# Mutating a minibinder against an Inovirus Gp2 family protein

The site on this bacterial Inovirus Gp2 family protein mixes aromatic side chains on a helix with charged and polar groups nearby. A binder has to cover the rings without stripping water from charges it cannot pair with. Our candidate is a helical minibinder of 90 residues. Every structure and binding change here comes from computer modelling of the interface, not from measurement.

Target sequence: MVDNTQIHLATLKRLEDGFYRDYQVDIDHGSPSLVLLDVLYRAYTDALMRFSHCYVFRFRVRIPNKQRQQEGTILNQWFYRLCHYRRNDNLNVIWKREVVQSGSISYRITLFLDASNYPPIINELKVRKRLAKDIKHSWAKTTQIHKQDANELCIFLNQPLFILNKSDEDYQFQRGYLFYVLSRQAHSNTEVTNASSTLGAFISKSRSKKQNNRKRK

Starting binder: MKELRKAAKDLRKILQSKEPKVPVDDILKAMKPFLKAALKAVKDEKKKAELIRTMWEAFFYFSKQEAKKLPKKDRKVLLDYAEKVLKLFD

Here is the predicted structure of the unmutated complex.
Amino acid sequence: MVDNTQIHLATLKRLEDGFYRDYQVDIDHGSPSLVLLDVLYRAYTDALMRFSHCYVFRFRVRIPNKQRQQEGTILNQWFYRLCHYRRNDNLNVIWKREVVQSGSISYRITLFLDASNYPPIINELKVRKRLAKDIKHSWAKTTQIHKQDANELCIFLNQPLFILNKSDEDYQFQRGYLFYVLSRQAHSNTEVTNASSTLGAFISKSRSKKQNNRKRK
Amino acid sequence: MKELRKAAKDLRKILQSKEPKVPVDDILKAMKPFLKAALKAVKDEKKKAELIRTMWEAFFYFSKQEAKKLPKKDRKVLLDYAEKVLKLFD
Repeated sequence: MVDNTQIHLATLKRLEDGFYRDYQVDIDHGSPSLVLLDVLYRAYTDALMRFSHCYVFRFRVRIPNKQRQQEGTILNQWFYRLCHYRRNDNLNVIWKREVVQSGSISYRITLFLDASNYPPIINELKVRKRLAKDIKHSWAKTTQIHKQDANELCIFLNQPLFILNKSDEDYQFQRGYLFYVLSRQAHSNTEVTNASSTLGAFISKSRSKKQNNRKRK
Repeated sequence: MKELRKAAKDLRKILQSKEPKVPVDDILKAMKPFLKAALKAVKDEKKKAELIRTMWEAFFYFSKQEAKKLPKKDRKVLLDYAEKVLKLFD
């Protein structure tokens, strides 16, 4: 019989080698935290259970300096507004709070978008472009700034679009890669402090604009 | 090992082609069997992890190329990743 202390020590030893559950995690850019990895793992698993086929977008949003004391509500209000602009979409968000060198507060966002409602590959750039617009508009409205100023607070890096589709032969390979990339957000090298204020998730309510269609089945 | 040597030969042939540009789909058709064969052949857990990370970097580099065909320069980068994987089996 293996007690909880021996299980915990074995888990920590595997983590030192860059393994967490059935995933590899990044140990080159910081020290992974089991507490943060557990939060990340649950949020990631929730998204993958919800969406058999999803687009994954990664970006940063900055809290305006004048509104630092309202940061606790701004991110949540932003998500509600984004869902309003995206009323036909099912969305999951994983967010990571960062304090940059200037003292400014930034959130790194991983957004999972249900891809089953979208036409095939040709429209990926259109989906990305329209989503970026909705993100900027919802951020501007939430932070009460002019739209042109929001362009500087929403940073869309030219990172590759991740596509996760359970029917693809390489699904497990891509699933592992994305978790490895995201594991950098679960490092304990941030000075601030409890896990729930550092890394978290939002989940949109399940939406079906075809409610009437389901009733006819 | 025999499947890995065959898959490696096929992948090298595509990546070292004299054609100025090679279709992305043909490269993918060779890269995927190479990954499968390498994963089947690797025994050591640390080497398996390094293999997977190396191939993650290769596919990431590949996905950044928005063209439908890859020139020799980009194929050389992918070849370097493949050779790095093969060195794990020395």

Each mutant is made from, and compared with, the best design so far, called the template. At the start, binder Leu35, Met55, Trp56 and Phe59 gather around target Phe173.

Mutant 1. Does p.Ala49Ser bind better or worse than the template? Result: worse; predicted binding drops. Binder Ala49, in helix 3, rests against target Phe19 and hydrogen-bonds through its backbone to target Gln24. The mutant cannot be placed reliably, but a hydroxyl may suit that aromatic neighbour less well than a plain methyl does.

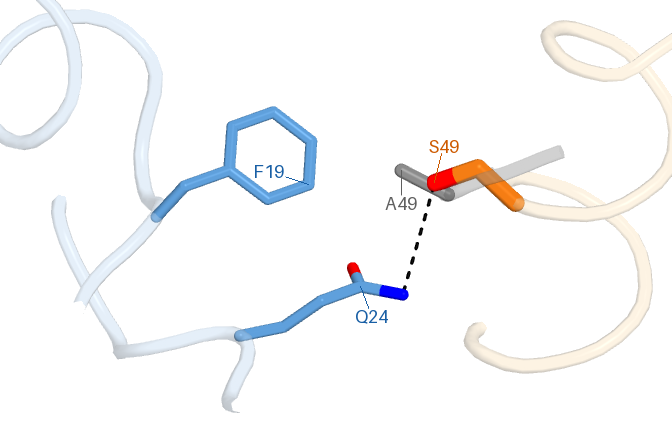
p.Ala49Ser beside target Phe19 and Gln24, with the old side chain gray, the new one orange and target residues blue. These views use one predicted model apiece and draw its polar contacts as dashes; only those that persist from model to model count as bonds in the text.

Mutant 2. Do p.Leu35Lys, p.Glu45Arg, p.Ala49Leu and p.Phe59Lys sacrifice binding strength? Result: yes, a great deal of predicted strength is lost. Binder Leu35 and Phe59 lie against target Phe173 and Ala49 against target Phe19, while Glu45 has no steady partner. No clear binding mode remains. Placing lysines by an aromatic patch is a plausible cause, though no mutation is isolated.

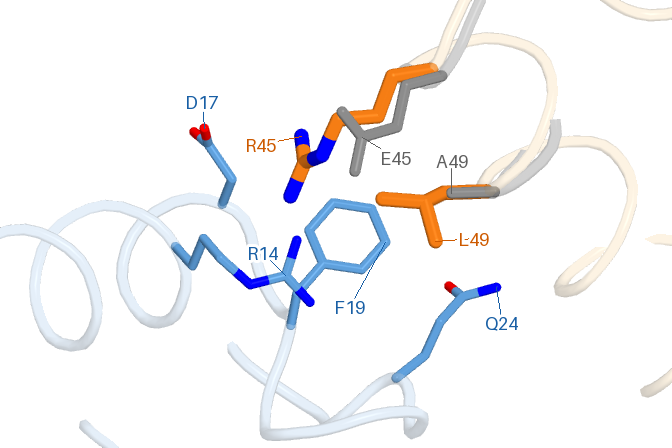
p.Glu45Arg and p.Ala49Leu laid onto the template's pose, near target Arg14, Asp17, Phe19 and Gln24.

Mutant 3. What should we expect p.Glu45Phe, p.Arg53Asn, p.Met55Trp and p.Phe60Leu to do to binding? Result: they are predicted to weaken it greatly. In the template, Arg53 reaches target Gln24 and Tyr180, Met55 meets Phe173, and Phe60 meets Pro160 and Tyr177. Resizing all three may spoil the fit, but the mutant's position is too uncertain to tell.

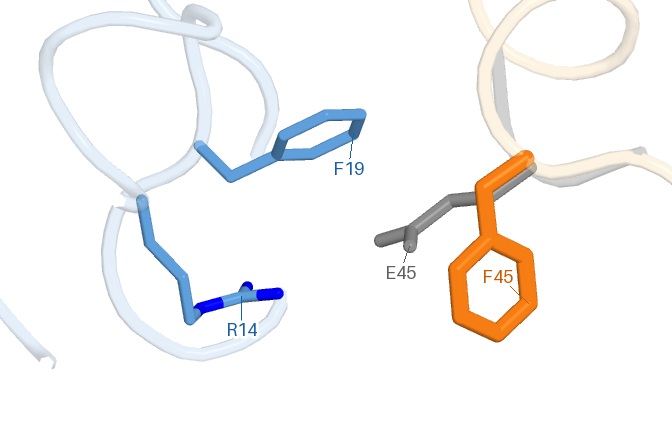
p.Glu45Phe laid onto the template's pose, near target Arg14 and Phe19.

Mutant 4. Is binding better or worse with p.Lys36Asn, p.Met55Phe, p.Phe59Lys and p.Ser63Leu? Result: far worse; modelled binding falls sharply. Binder Lys36 and Ser63 only graze target Glu169 and Pro160, whereas Met55 and Phe59 press on target Phe173. The mutant has no dependable placement. Lysine at 59 is again a suspect, and again has company.

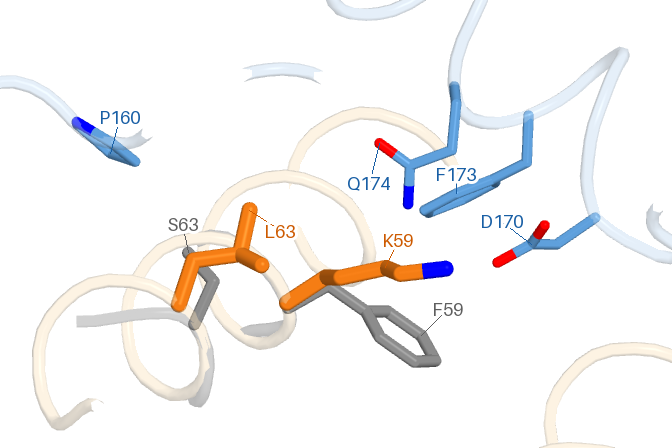
p.Ser63Leu and p.Phe59Lys laid onto the template's pose, near target Pro160, Asp170, Phe173 and Gln174.

Mutant 5. Do p.Lys36Glu, p.Ala49Ser, p.Arg53Asn and p.Ser63Glu cost binding strength? Result: yes, the predicted cost is large. The set includes the serine that fares worse alone and shortens binder Arg53, the hydrogen-bond partner of target Gln24. Binder Glu36 might also repel target Glu169, although the new contacts are unresolved.

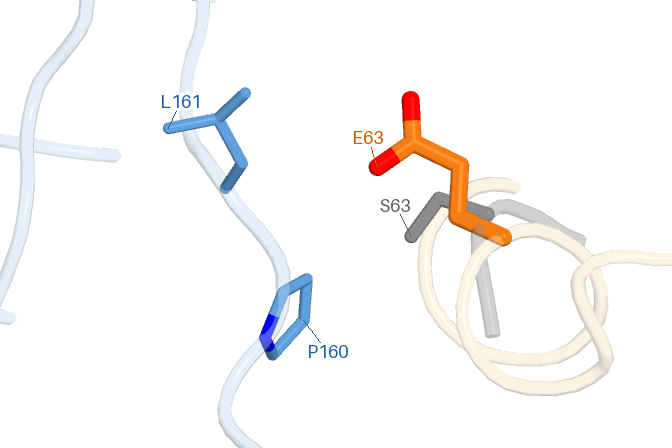
p.Ser63Glu laid onto the template's pose, near target Pro160 and Leu161.

Mutant 6. What is p.Arg53Tyr likely to do to binding? Result: weaken it severely, by prediction. Binder Arg53 hydrogen-bonds to target Gln24 and lies along Tyr180, and this mutation alone leaves no convincing complex. A rigid ring probably cannot copy arginine's flexible stem and polar tip.

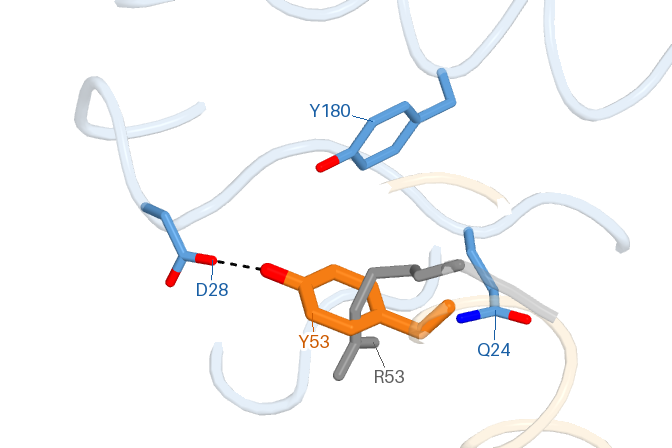
p.Arg53Tyr near target Gln24, Asp28 and Tyr180.

Mutant 7. With p.Glu45Lys, p.Ala49Met, p.Phe60Gln and p.Ser63Thr, does the binder hold the target more or less tightly than the template does? Result: far less tightly; computed binding drops steeply. Binder position 60 loses the ring that meets target Pro160 and Tyr177, and position 49 grows beside target Phe19. Either could matter, but without a trustworthy structure the blame stays shared among the four.

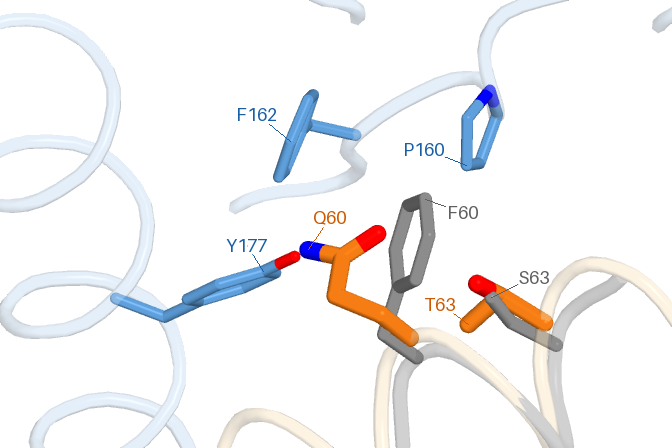
p.Phe60Gln and p.Ser63Thr laid onto the template's pose, near target Pro160, Phe162 and Tyr177.

Mutant 8. Does p.Phe59Met sacrifice binding strength? Result: no, predicted strength improves greatly. Binder Phe59 contacts target Phe173, while Met59 reaches both Phe173 and Tyr177. Binder Glu57 also gains a salt bridge to target Arg184, despite nearing the like charge of Asp26. A flexible hydrophobic chain may help helix 3 settle in this setting. This mutant becomes the template.

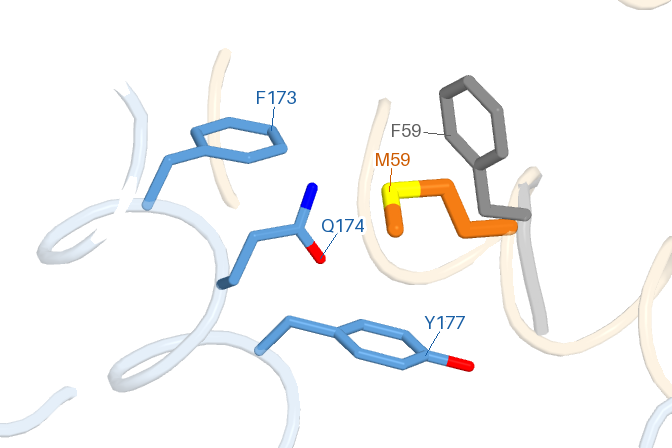
p.Phe59Met near target Phe173, Gln174 and Tyr177, with the old binder laid onto the new pose.

Mutant 9. What, if anything, should p.Lys64Ala do to binding? Result: it is expected to weaken it. Binder Lys64 just brushes target Asn158, and alanine has no steady contact. Binder Met55 gains packing against target Phe173, but Trp56 loses its hydrogen bond to that residue's backbone, so the cost may be indirect.

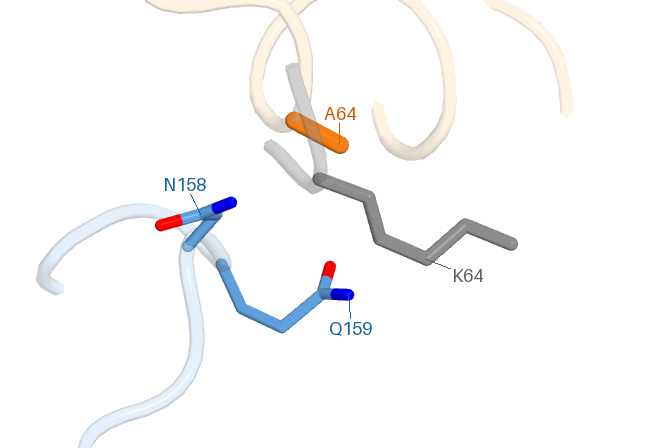
p.Lys64Ala near target Asn158 and Gln159.

Mutant 10. Does p.Glu57Met bind better or worse than the template? Result: far worse; predicted binding drops heavily. Binder Glu57 forms a salt bridge with target Arg184 and both packs against and hydrogen-bonds to Tyr180. Methionine keeps only the packing, and binder Phe60 leaves target Val181. The polar bonds apparently outweigh any repulsion from target Asp26.

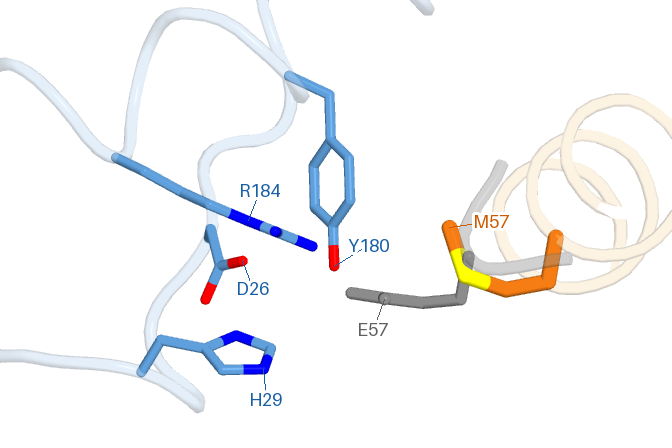
p.Glu57Met near target Asp26, His29, Tyr180 and Arg184.

Mutant 11. Does p.Phe60Tyr give up binding strength? Result: no, predicted strength is about preserved. Either ring lies against target Tyr177, Val181 and Arg184, and the tyrosine mutant adds a backbone hydrogen bond with Tyr177. At target Phe173, binder Met55 gains contact as Leu35 loses it. The changes seem to balance, and the template keeps Phe60.

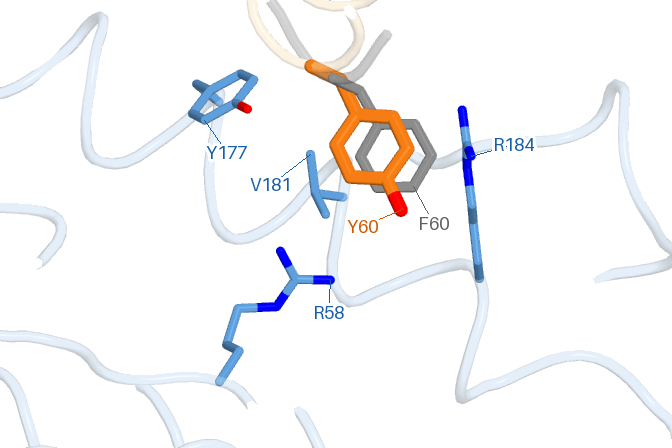
p.Phe60Tyr near target Arg58, Tyr177, Val181 and Arg184.

Mutant 12. What should we expect from p.Glu66Val? Result: much weaker binding is predicted. Binder Glu66 sits in the loop after helix 3, against target Asn158, and with valine the binder finds no settled position. A branched, nonpolar residue may suit this loop poorly, but the contact alone does not explain so large a loss.

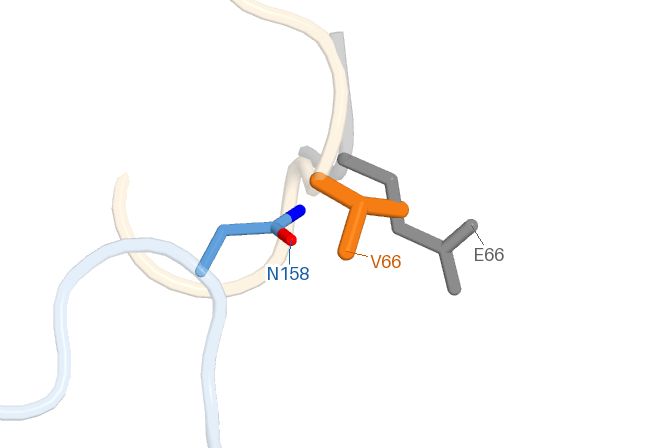
p.Glu66Val laid onto the template's pose, near target Asn158.

Mutant 13. Is binding better or worse with p.Phe60Val? Result: better; modelled binding improves. Binder position 60 trades target Tyr177, Val181 and Arg184 for Tyr180, and the binder shifts. Its Ala49 leaves target Phe19 and Gln24, and its Arg53 leaves Tyr180. In return, helix 2 engages: Asp25 forms a salt bridge with target Arg128, while Leu35 and Lys36 meet target Asp170 and Asp168. The smaller side chain probably permits this new seating, and it is carried forward.

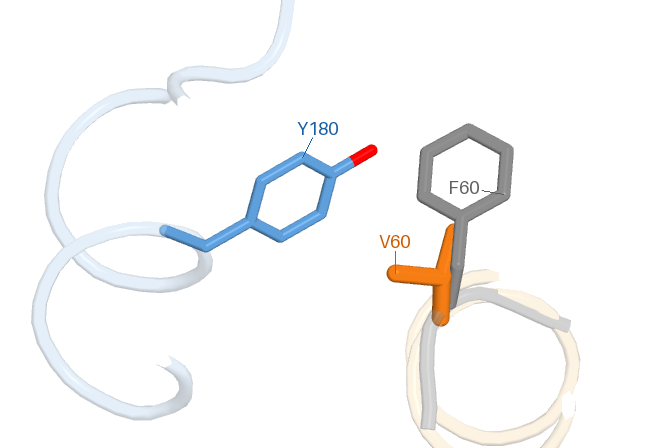
p.Phe60Val near target Tyr180, with the old binder laid onto the new pose.

Mutant 14. Does p.Leu28Phe sacrifice binding strength? Result: no, computed strength stays about level. Binder Leu28, in helix 2, hardly reaches target Leu161, whereas phenylalanine packs against Gln159 and Phe162. The added contact brings no clear benefit, so the template is unchanged.

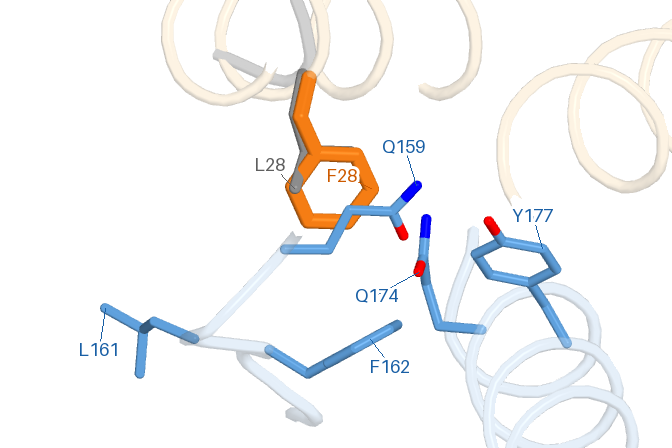
p.Leu28Phe near target Gln159, Leu161, Phe162, Gln174 and Tyr177.

Mutant 15. What are p.Val24Gln, p.Leu28Phe, p.Met59Phe and p.Phe62Leu likely to do to binding? Result: they are predicted to strengthen it. Where binder Val24 has no steady partner, glutamine touches target Asn158 and hydrogen-bonds to Gln159. Binder Phe28 reaches target Gln159, Phe162 and Tyr177, while Leu62 eases away from Gln159. Binder Phe59 keeps methionine's contacts with target Phe173 and Tyr177, so methionine seems dispensable here. Binder Lys29, Lys32 and Lys68 also gain contacts. No single mutation can take the credit, and all four enter the template.

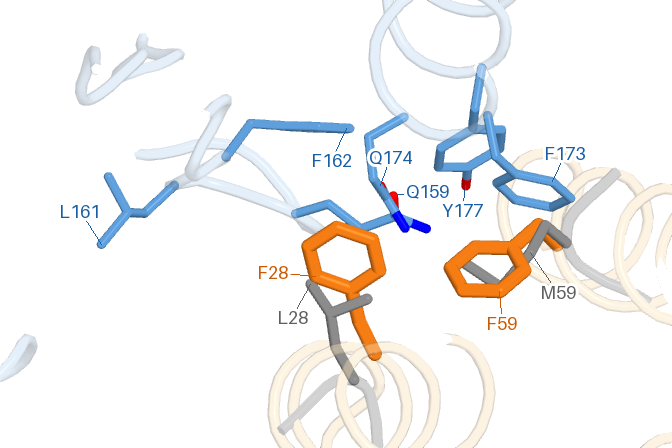
p.Met59Phe and p.Leu28Phe near target Gln159, Phe162, Phe173 and Tyr177.

Mutant 16. Does a binder carrying p.Gln24Val, p.Asp25Asn, p.Val60Ile and p.Lys84Gln bind more or less strongly than the template? Result: neither; predicted binding is about the same. Binder position 24 loses its hold on target Asn158 and Gln159. Binder Asn25 gives up the salt bridge to target Arg128 but also sheds a like-charge approach to Glu124. Binder Ile60 adds target Tyr177, and position 84 stays out of contact. Gains may offset losses, and none of these mutations is kept.

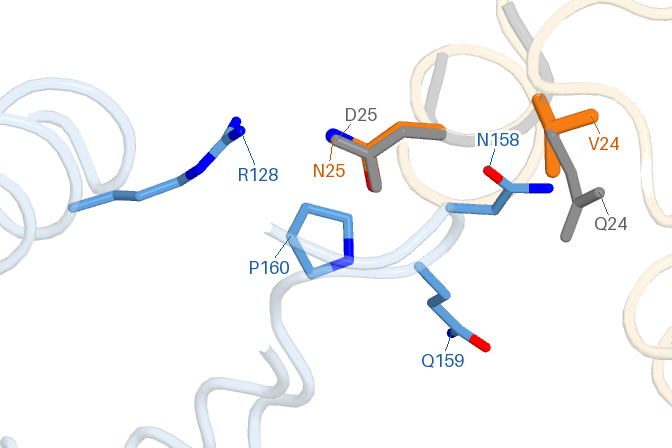
p.Asp25Asn and p.Gln24Val near target Arg128, Asn158, Gln159 and Pro160.

Mutant 17. Do p.Gln24His, p.Lys29Ile, p.Val60Ile and p.Ser63Ala cost binding strength? Result: no, modelled strength roughly holds. Binder His24 hydrogen-bonds to target Asn158 and Gln159, position 29 moves from target Glu124 to Leu125, and Ile60 again adds Tyr177. Binder Ala63 loses serine's hydrogen bonds to target Arg184, but binder Glu66 forms a salt bridge there, perhaps compensating. The template stands.

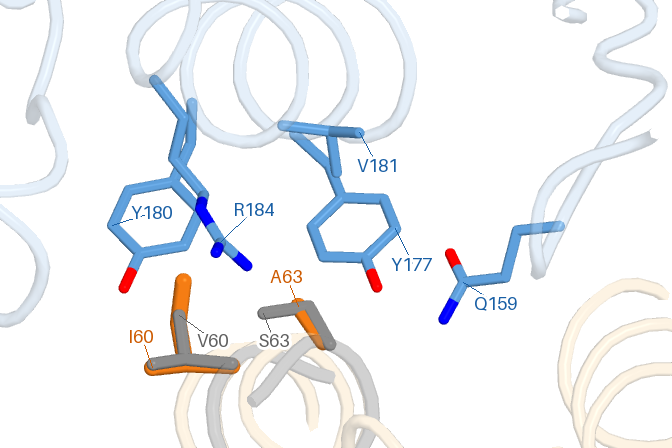
p.Ser63Ala and p.Val60Ile near target Gln159, Tyr177, Tyr180, Val181 and Arg184.

Mutant 18. What, if anything, should p.Ala67Ile do to binding? Result: probably nothing, according to the prediction. Either residue in this binder loop only skims target Asn158. Binder Gln65 and Glu66 lose backbone hydrogen bonds to that asparagine, and binder Lys29 leaves target Glu124, with no evident penalty. Alanine stays.

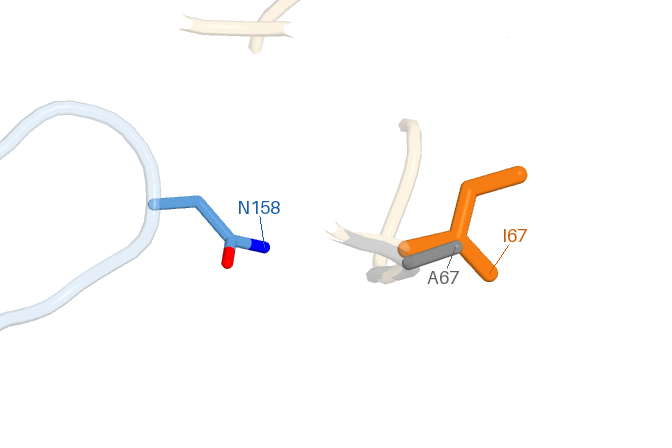
p.Ala67Ile near target Asn158.

The best design overall is mutant 15, which has a confidently modelled interface and is predicted to bind far better than the start. It carries p.Val24Gln, p.Leu28Phe, p.Phe60Val and p.Phe62Leu, with position 59 back at phenylalanine.

Final binder: MKELRKAAKDLRKILQSKEPKVPQDDIFKAMKPFLKAALKAVKDEKKKAELIRTMWEAFVYLSKQEAKKLPKKDRKVLLDYAEKVLKLFD

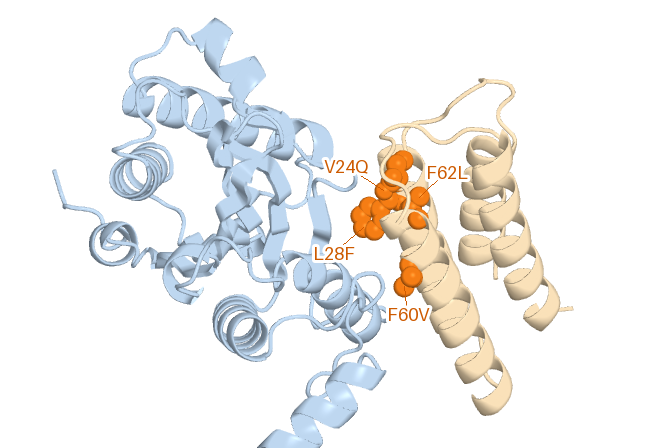
The final complex, with the target pale blue, the binder pale orange and side chains that differ from the start as orange spheres.

The predictions favor a hydrophobic binder face over target Phe173, Tyr177 and Tyr180, built from Phe28, Leu35, Met55, Trp56, Phe59 and Val60. Position 59 takes methionine or phenylalanine, depending on context. Position 60 does better with valine than with a ring, and isoleucine is tolerated alongside other mutations. Around this core they favor polar partners: binder Asp25, Lys32, Lys36 and Lys64 pair with target Arg128, Asp170, Asp168 and Asp28, respectively, while binder Gln24 and the loop after helix 3 engage the target loop around Asn158.

The predictions argue against alanine at binder position 64, valine at 66 and, less certainly, lysine facing target Phe173. Before the binder shifts, they also penalize serine at 49, tyrosine at 53 and methionine at 57, though these positions lie outside the final interface. What a position needs depends on how the whole binder sits, and extra contact alone does not guarantee better predicted binding.